The target was a 2OG-Fe(II) oxygenase from Pseudomonadota.

Target sequence: MPRADGGAPLSLDAERLAQADDDLLNLVVMNLFRPGTINLQKYFADSGAYPYWHCELHPSPEDQGESLHRVVLWTIYLNDKFREGETEFLYQRRKIVPKTGSLLIAPTAFTHTHRGNMPKGGDKYIATSWVLFRRRAAAG

Starting nanobody (VHH), numbered sequentially like the target: QVQLQESGGGLVQAGGSLRLSCAASGNFSVSNGMGWYRQAPGKEREFVAAIEPGGITHYADSVKGRFTISRDNAKNTVYLQMNSLKPEDTAVYYCASAHGQYWGQGTQVTVSS

Computed backbone of the complex, before any changes:
Amino acid sequence: MPRADGGAPLSLDAERLAQADDDLLNLVVMNLFRPGTINLQKYFADSGAYPYWHCELHPSPEDQGESLHRVVLWTIYLNDKFREGETEFLYQRRKIVPKTGSLLIAPTAFTHTHRGNMPKGGDKYIATSWVLFRRRAAAG
Amino acid sequence: QVQLQESGGGLVQAGGSLRLSCAASGNFSVSNGMGWYRQAPGKEREFVAAIEPGGITHYADSVKGRFTISRDNAKNTVYLQMNSLKPEDTAVYYCASAHGQYWGQGTQVTVSS
């Protein structure tokens, strides 16, 4: 029901929110974000690791600011016939034990600093990538 | 086939400097990410430094501020500049590809007191 007297904008807010759901979906999915290239990675038993604490969102000198657009990290563990090989989060004090087919989703910022522990007794396989912001020049 | 060849090791006095090189050959580019590791006698291999595909670098706390990893993509070579060396830096130094698929044979660094 329209309000003729300019009172509280509750019904206007509801109509704007309903329209904003469609606009937000377009903005968030189609116009704001892009998928990264999916990387398939093998970590050799008893030697392969990502042993240093890092995050995905950082300035990199060689990528023209690409890594500053990383929003979400995701990893699918493709096998689990090994010991250890956890994805370890520093500030969460968690070790994510790989299980075949499980999906890890994490923010890319320094708050989710992590490392990849060495798999023991078996090779570790993952599929991993990001969701990124579209670059302003590419989106404009 | 991929080969990684370290060079530049040797004997140096404490406080001195060395520069290690790791030349990659075969169907592999150092732009895919590289790392340096070291192993002292009787100890486990430990992480020293890494450089990611985008060029960001990482260091173990024990070497931060003293060691610098760099690479020359055109020469397919990664470097470790080691300054202010300490006897505790004595080890065999290995270069490796990012996920541990390829490893060099190692080069000995000995730092005398």

All structures and binding outcomes described here were computed, not measured.

## Mutant 1: position 55

Binder G55, in CDR2, only grazed target P61 and E62. When G to K at position 55 was modeled, the complex was destabilized, and the starting sequence remained the working design. No reliable pose emerged, so the lysine's contacts were unknown. This turn may have needed glycine's small size or backbone freedom.

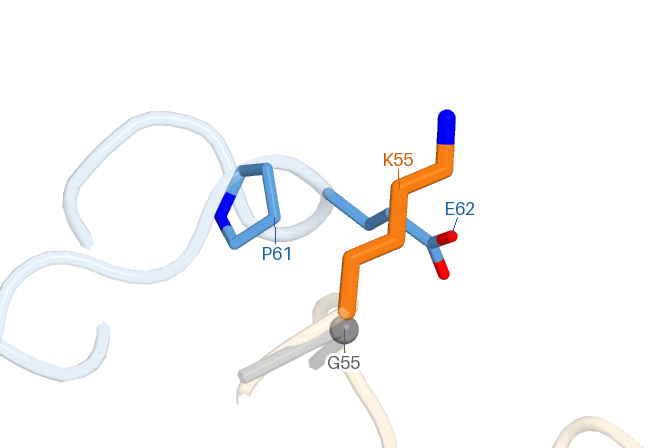
G to K at position 55, overlaid on the earlier pose near target P61 and E62, with the old side chain gray, the new one orange and target residues blue. Dashes in these pictures mark polar contacts in a single prediction; a bond that most other predictions lack is treated as absent in the text.

## Mutant 2: position 56

Binder I56, in CDR2, rested against target H58. With I to Y at position 56, predicted binding improved relative to the working design, and the mutation was kept. The tyrosine lay against the same histidine, so the contacts alone did not explain the gain. A flat ring may have covered the imidazole better than a branched aliphatic group.

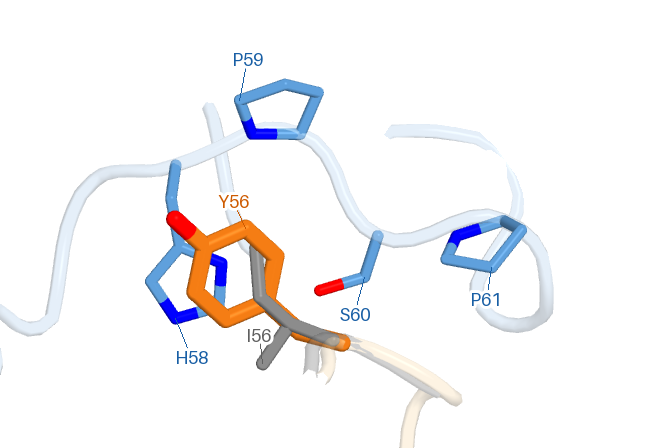
I to Y at position 56, with target H58, P59, S60 and P61.

## Mutant 3: position 58

The binder's own H58, in CDR2, packed against target Y52 and H54. With H to Y at position 58, the binder was predicted to bind far more avidly, and this became the working design.

The tyrosine retained that packing and added a hydrogen bond to the backbone of target C55. Binder E52 also gained a hydrogen bond to target Y52, and binder Y56 reached target P59, although binder F47 lost touch with target P51. Tyrosine's longer reach probably let it meet the backbone while its ring stayed among the target's aromatic residues.

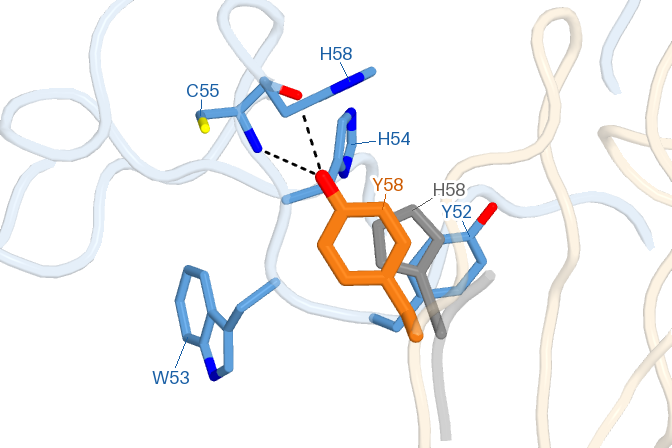
H to Y at position 58, with target Y52, W53, H54, C55 and H58.

## Mutant 4: position 58

Binder Y58 contacted target Y52 and H54 and the C55 backbone. With Q in place of Y at position 58, computed binding was much weaker than for the working design, so tyrosine stayed. Glutamine touched only target Y52, and binder Y56 lost its contact with target P59. A flexible amide apparently could not replace a broad ring with a polar tip.

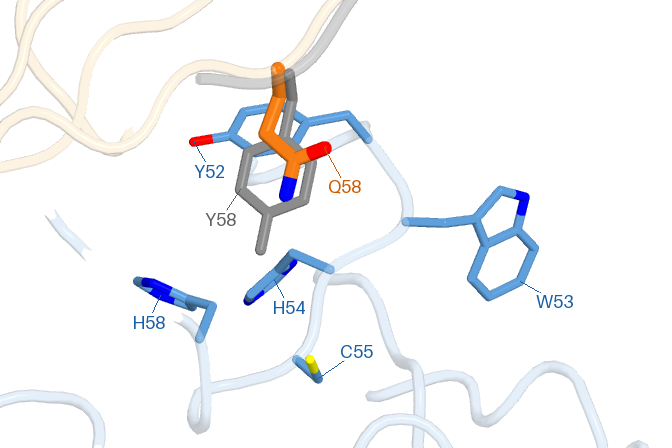
Y to Q at position 58, with target Y52, W53, H54, C55 and H58.

## Mutant 5: position 58

The same binder tyrosine, lying against target Y52 and H54 and bonded to C55, was next changed to serine. Calculations indicated that Y to S at position 58 strongly disfavored complex formation, and it was discarded. Serine kept only the contact with target Y52, and binder Y56 again parted from target P59. Its hydroxyl presumably sat too close to the binder's main chain to substitute for tyrosine's.

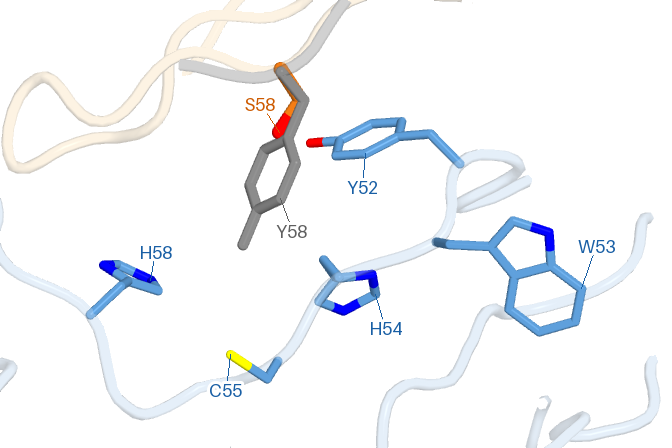
Y to S at position 58, with target Y52, W53, H54, C55 and H58.

## Mutant 6: position 100

Binder G100, in CDR3, made only marginal contact with target F44 and A49. With G to T at position 100, the modeled binder appeared to bind more tightly, and the mutation joined Y56 and Y58 in the working design.

Threonine hydrogen-bonded to the backbone of target S47 and A49 and leaned on P51, while binder E52 gained packing against target Y52. A modest side chain probably filled space that glycine had left empty beside this target loop.

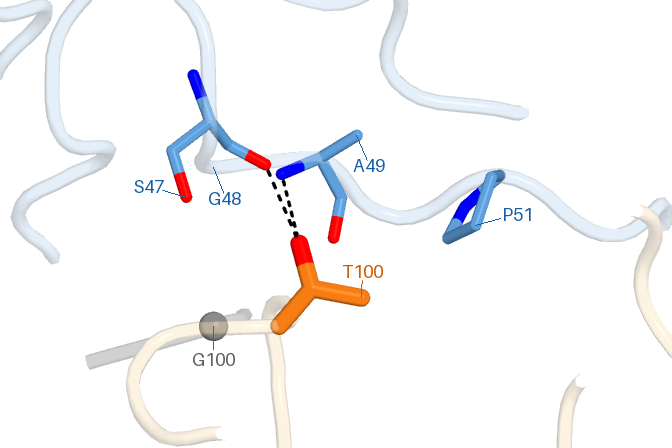
G to T at position 100, with target S47, G48, A49 and P51.

## Mutant 7: position 56

Binder Y56 now lay along target H58, P59 and S60. When Y to L at position 56 was modeled, the complex was destabilized, and tyrosine was retained. Leucine reached only target H58. Binder W103 gained a hydrogen bond to target S47, but binder Y58 lost its bond to the C55 backbone. Like isoleucine, leucine seemed to offer this loop less surface than an aromatic ring did.

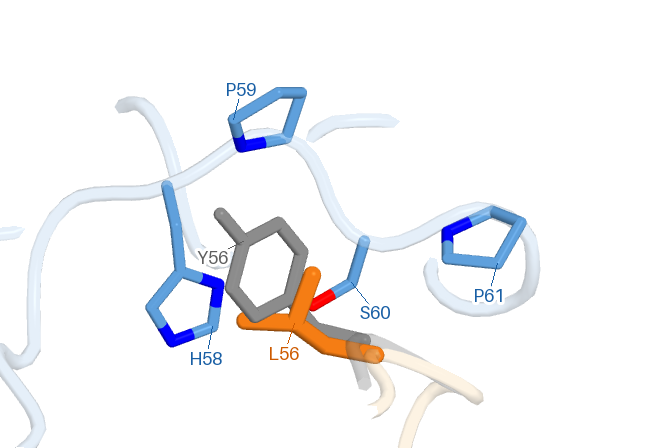
Y to L at position 56, with target H58, P59, S60 and P61.

## Mutant 8: position 52

Binder E52, in CDR2, hydrogen-bonded to target Y50 and Y52 and also packed against the latter. With E to D at position 52, predicted binding deteriorated sharply relative to the working design, which was left unchanged.

Aspartate bonded to target H58 instead of the tyrosines, and binder Y58 also gained a hydrogen bond to that histidine. Because the charge was conserved, the loss suggested that glutamate's extra methylene was needed to reach the tyrosines.

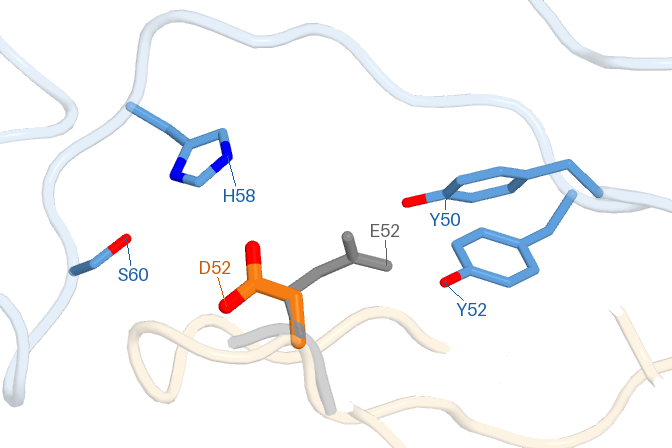
E to D at position 52, with target Y50, Y52, H58 and S60.

## Mutant 9: position 99

Binder H99, in CDR3, packed against target Q41, Y43 and Y50 and shared a main-chain hydrogen bond with A49. With H to L at position 99, the binder was expected to bind about as avidly as before, and the mutation was not adopted. Leucine preserved all these contacts, suggesting that the imidazole's polar atoms contributed little.

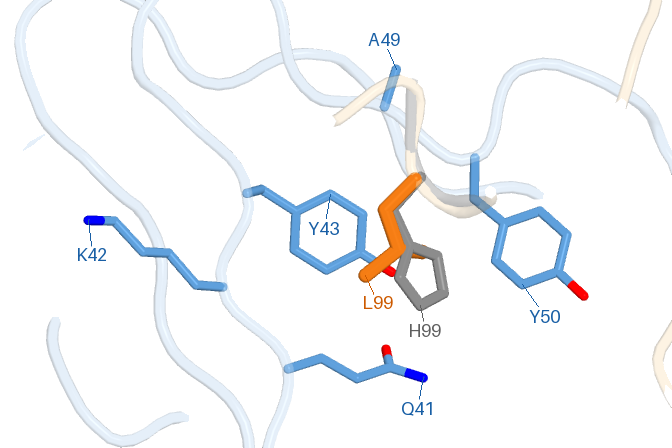
H to L at position 99, with target Q41, K42, Y43, A49 and Y50.

## Mutant 10: position 99

Binder H99, beside target Q41, Y43, A49 and Y50, was then replaced by a larger ring. With F in place of H at position 99, computed binding was about the same as for the working design, and histidine stayed. Phenylalanine reproduced the packing and the main-chain bond. The site seemed to accommodate a more hydrophobic ring without rewarding it.

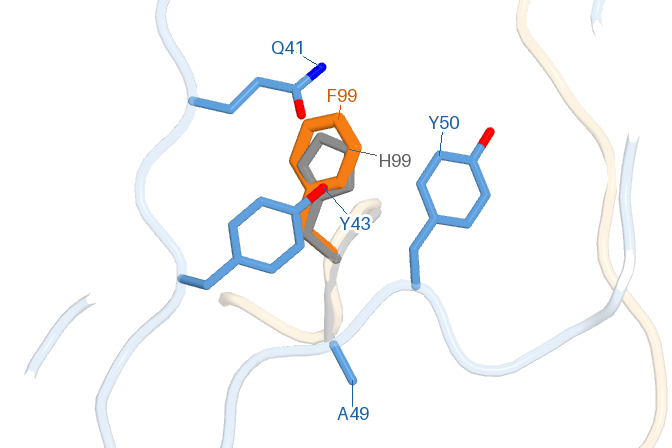
H to F at position 99, with target Q41, Y43, A49 and Y50.

## Mutant 11: position 55

Binder G55 still only skirted target P61 and E62. Calculations indicated that G to R at position 55 strongly disfavored complex formation, so glycine was kept.

Arginine formed a salt bridge with target E62. In the framework, binder E44 paired with target K120, binder R45 met target S47, and binder F47 regained target P51. However, binder G54 lost its main-chain bond to target E62, binder Y56 left target S60, and binder Y58 lost its bond to target C55. A long side chain here probably unseated CDR2, at a cost that charge pairing did not repay, which would also account for the lysine result.

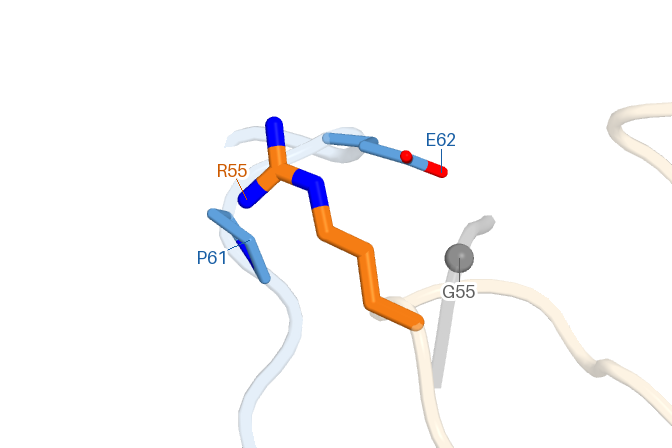
G to R at position 55, with target P61 and E62.

## Mutant 12: position 100

Binder T100 hydrogen-bonded to the backbone of target S47 and A49 and touched P51. With T to L at position 100, the modeled binder appeared to bind about as tightly, and threonine remained. Leucine gave up the hydrogen bonds and packed against target A49 and P51. Those bonds were therefore probably dispensable, provided that nonpolar contact took their place.

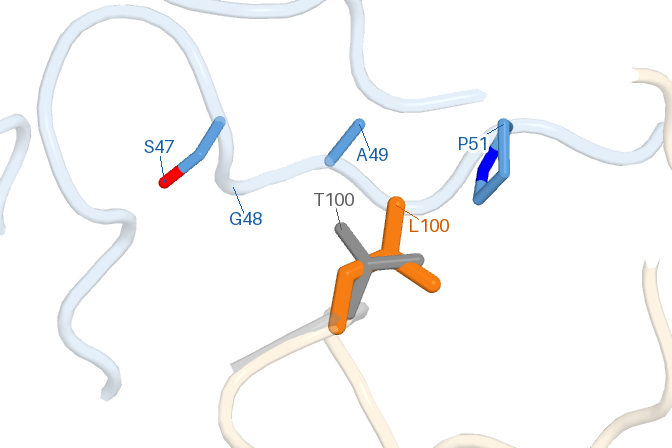
T to L at position 100, with target S47, G48, A49 and P51.

## Mutant 13: position 100

Binder T100, bonded to target S47 and A49 and resting on P51, was next exchanged for an aromatic residue. When T to F at position 100 was modeled, the complex was greatly destabilized, and the mutation was dropped. Phenylalanine lay against target P51 and Y52, with no bonds to the loop backbone. Since leucine had also lacked those bonds, the ring's bulk and rigidity were the likelier cause.

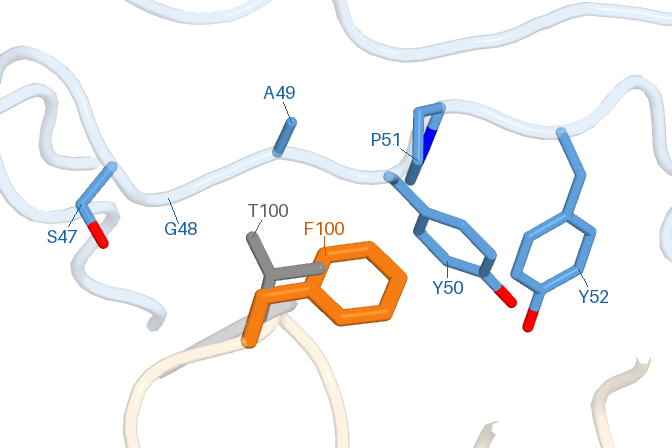
T to F at position 100, with target S47, G48, A49, Y50, P51 and Y52.

## Mutant 14: position 58

Binder Y58 continued to pack against target Y52 and H54 and to bond with the C55 backbone. With Y to R at position 58, predicted binding deteriorated markedly, and the working design stood. The mutant could not be placed with confidence, so no contacts were assigned. A flexible, charged side chain may have been a poor match for this aromatic patch.

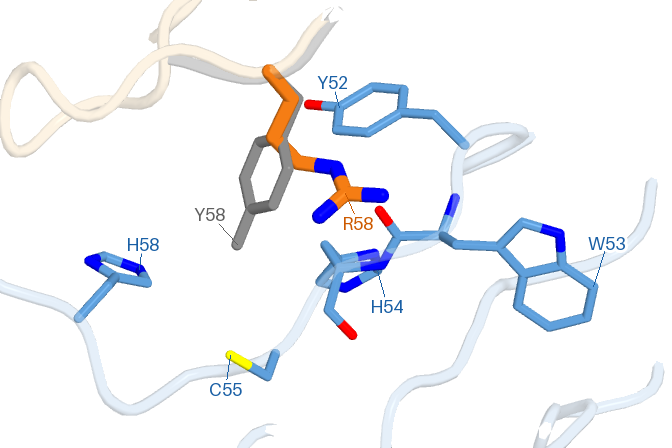
Y to R at position 58, overlaid on the earlier pose, with target Y52, W53, H54, C55 and H58.

## Mutant 15: position 58

Serine was tried again in place of binder Y58, the partner of target Y52, H54 and C55, this time with binder T100 present. With Y to S at position 58, the binder was predicted to bind less avidly, and tyrosine was kept.

Serine again touched only target Y52. Binder E52 no longer packed against that residue, and binder Y56 lost target P59 and S60. The penalty was smaller than before, for reasons the contacts did not reveal, but Y58 again seemed to support its neighbors.

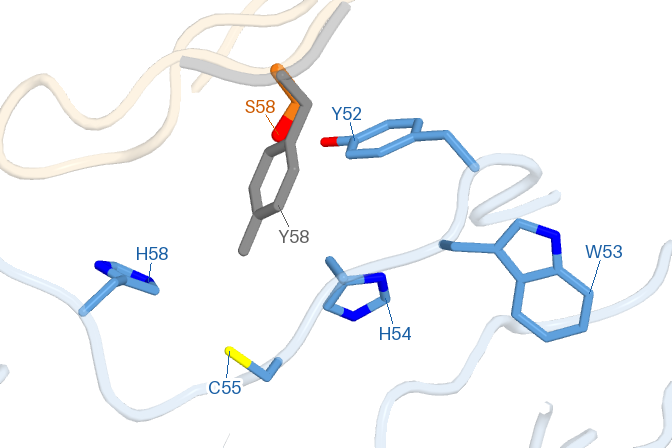
Y to S at position 58, with target Y52, W53, H54, C55 and H58.

## Mutant 16: position 52

Binder E52 remained hydrogen-bonded to target Y50 and Y52 and packed against the latter. With F in place of E at position 52, computed binding was much weaker than for the working design, and glutamate was retained. No dependable pose was obtained. Phenylalanine could not have accepted the tyrosines' hydrogen bonds and may also have crowded the site.

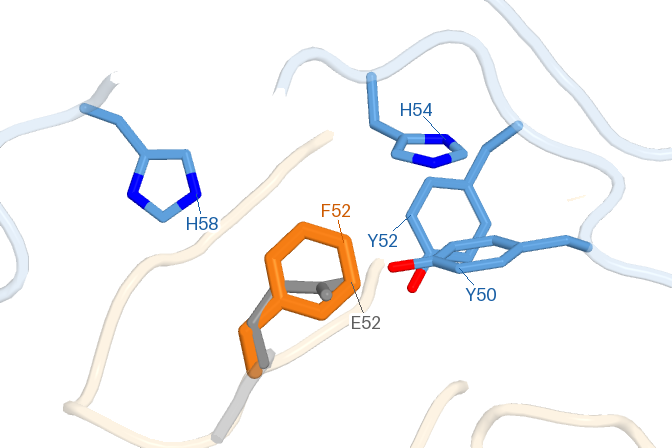
E to F at position 52, overlaid on the earlier pose, with target Y50, Y52, H54 and H58.

## Mutant 17: position 99

Binder H99 still packed against target Q41, Y43 and Y50, with its main chain bonded to A49. Calculations indicated that H to M at position 99 was roughly neutral toward complex formation, and it was not carried forward. Methionine lost target Y50 but kept the other contacts. The site's tolerance may have reflected the main-chain bond, which did not depend on any particular side chain.

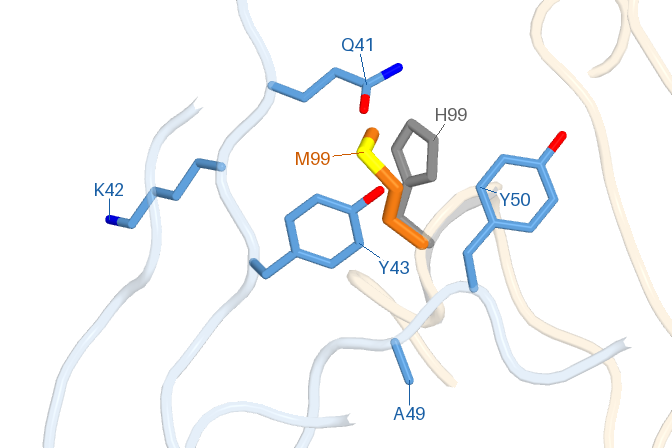
H to M at position 99, with target Q41, K42, Y43, A49 and Y50.

## Final design and target preferences

The best design was mutant 6, which carried I to Y at position 56, H to Y at position 58 and G to T at position 100. Its interface was modeled with confidence, and its predicted binding was far stronger than that of the starting nanobody.

Final sequence: QVQLQESGGGLVQAGGSLRLSCAASGNFSVSNGMGWYRQAPGKEREFVAAIEPGGYTYYADSVKGRFTISRDNAKNTVYLQMNSLKPEDTAVYYCASAHTQYWGQGTQVTVSS

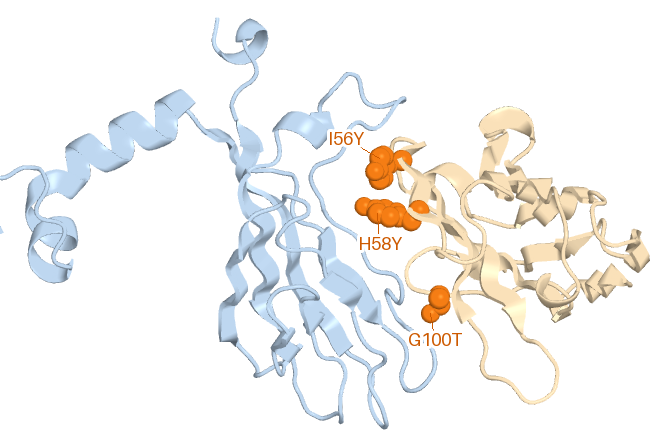
The whole final complex, with the target pale blue, the binder pale orange and side chains that differ from the start shown as orange spheres.

The predictions favored a binder whose CDR2 fitted closely against the target loop from Y50 to E62. Tyrosine at binder position 58 gave the largest gain, combining packing against target Y52 and H54 with a hydrogen bond to the C55 backbone. Position 52 favored glutamate, long enough to bond with target Y50 and Y52, and position 56 favored tyrosine along target H58, P59 and S60.

In CDR3, position 100 favored a small to medium side chain beside target A49 and P51, either threonine or leucine. Position 99 accepted histidine, leucine, phenylalanine or methionine about equally. Other contacts were present throughout the start-to-final comparison but were never tested by mutation: binder Y37 with target P51, binder F47 and A50 with target Y52, binder G54 and R71 with target E62, and binder Q101 with target F44.

The predictions disfavored replacing Y58, shortening E52 or making it aromatic, using the aliphatic residues tried at position 56, and placing phenylalanine at position 100. They also favored keeping glycine over long basic residues at position 55, even where a salt bridge to target E62 was available.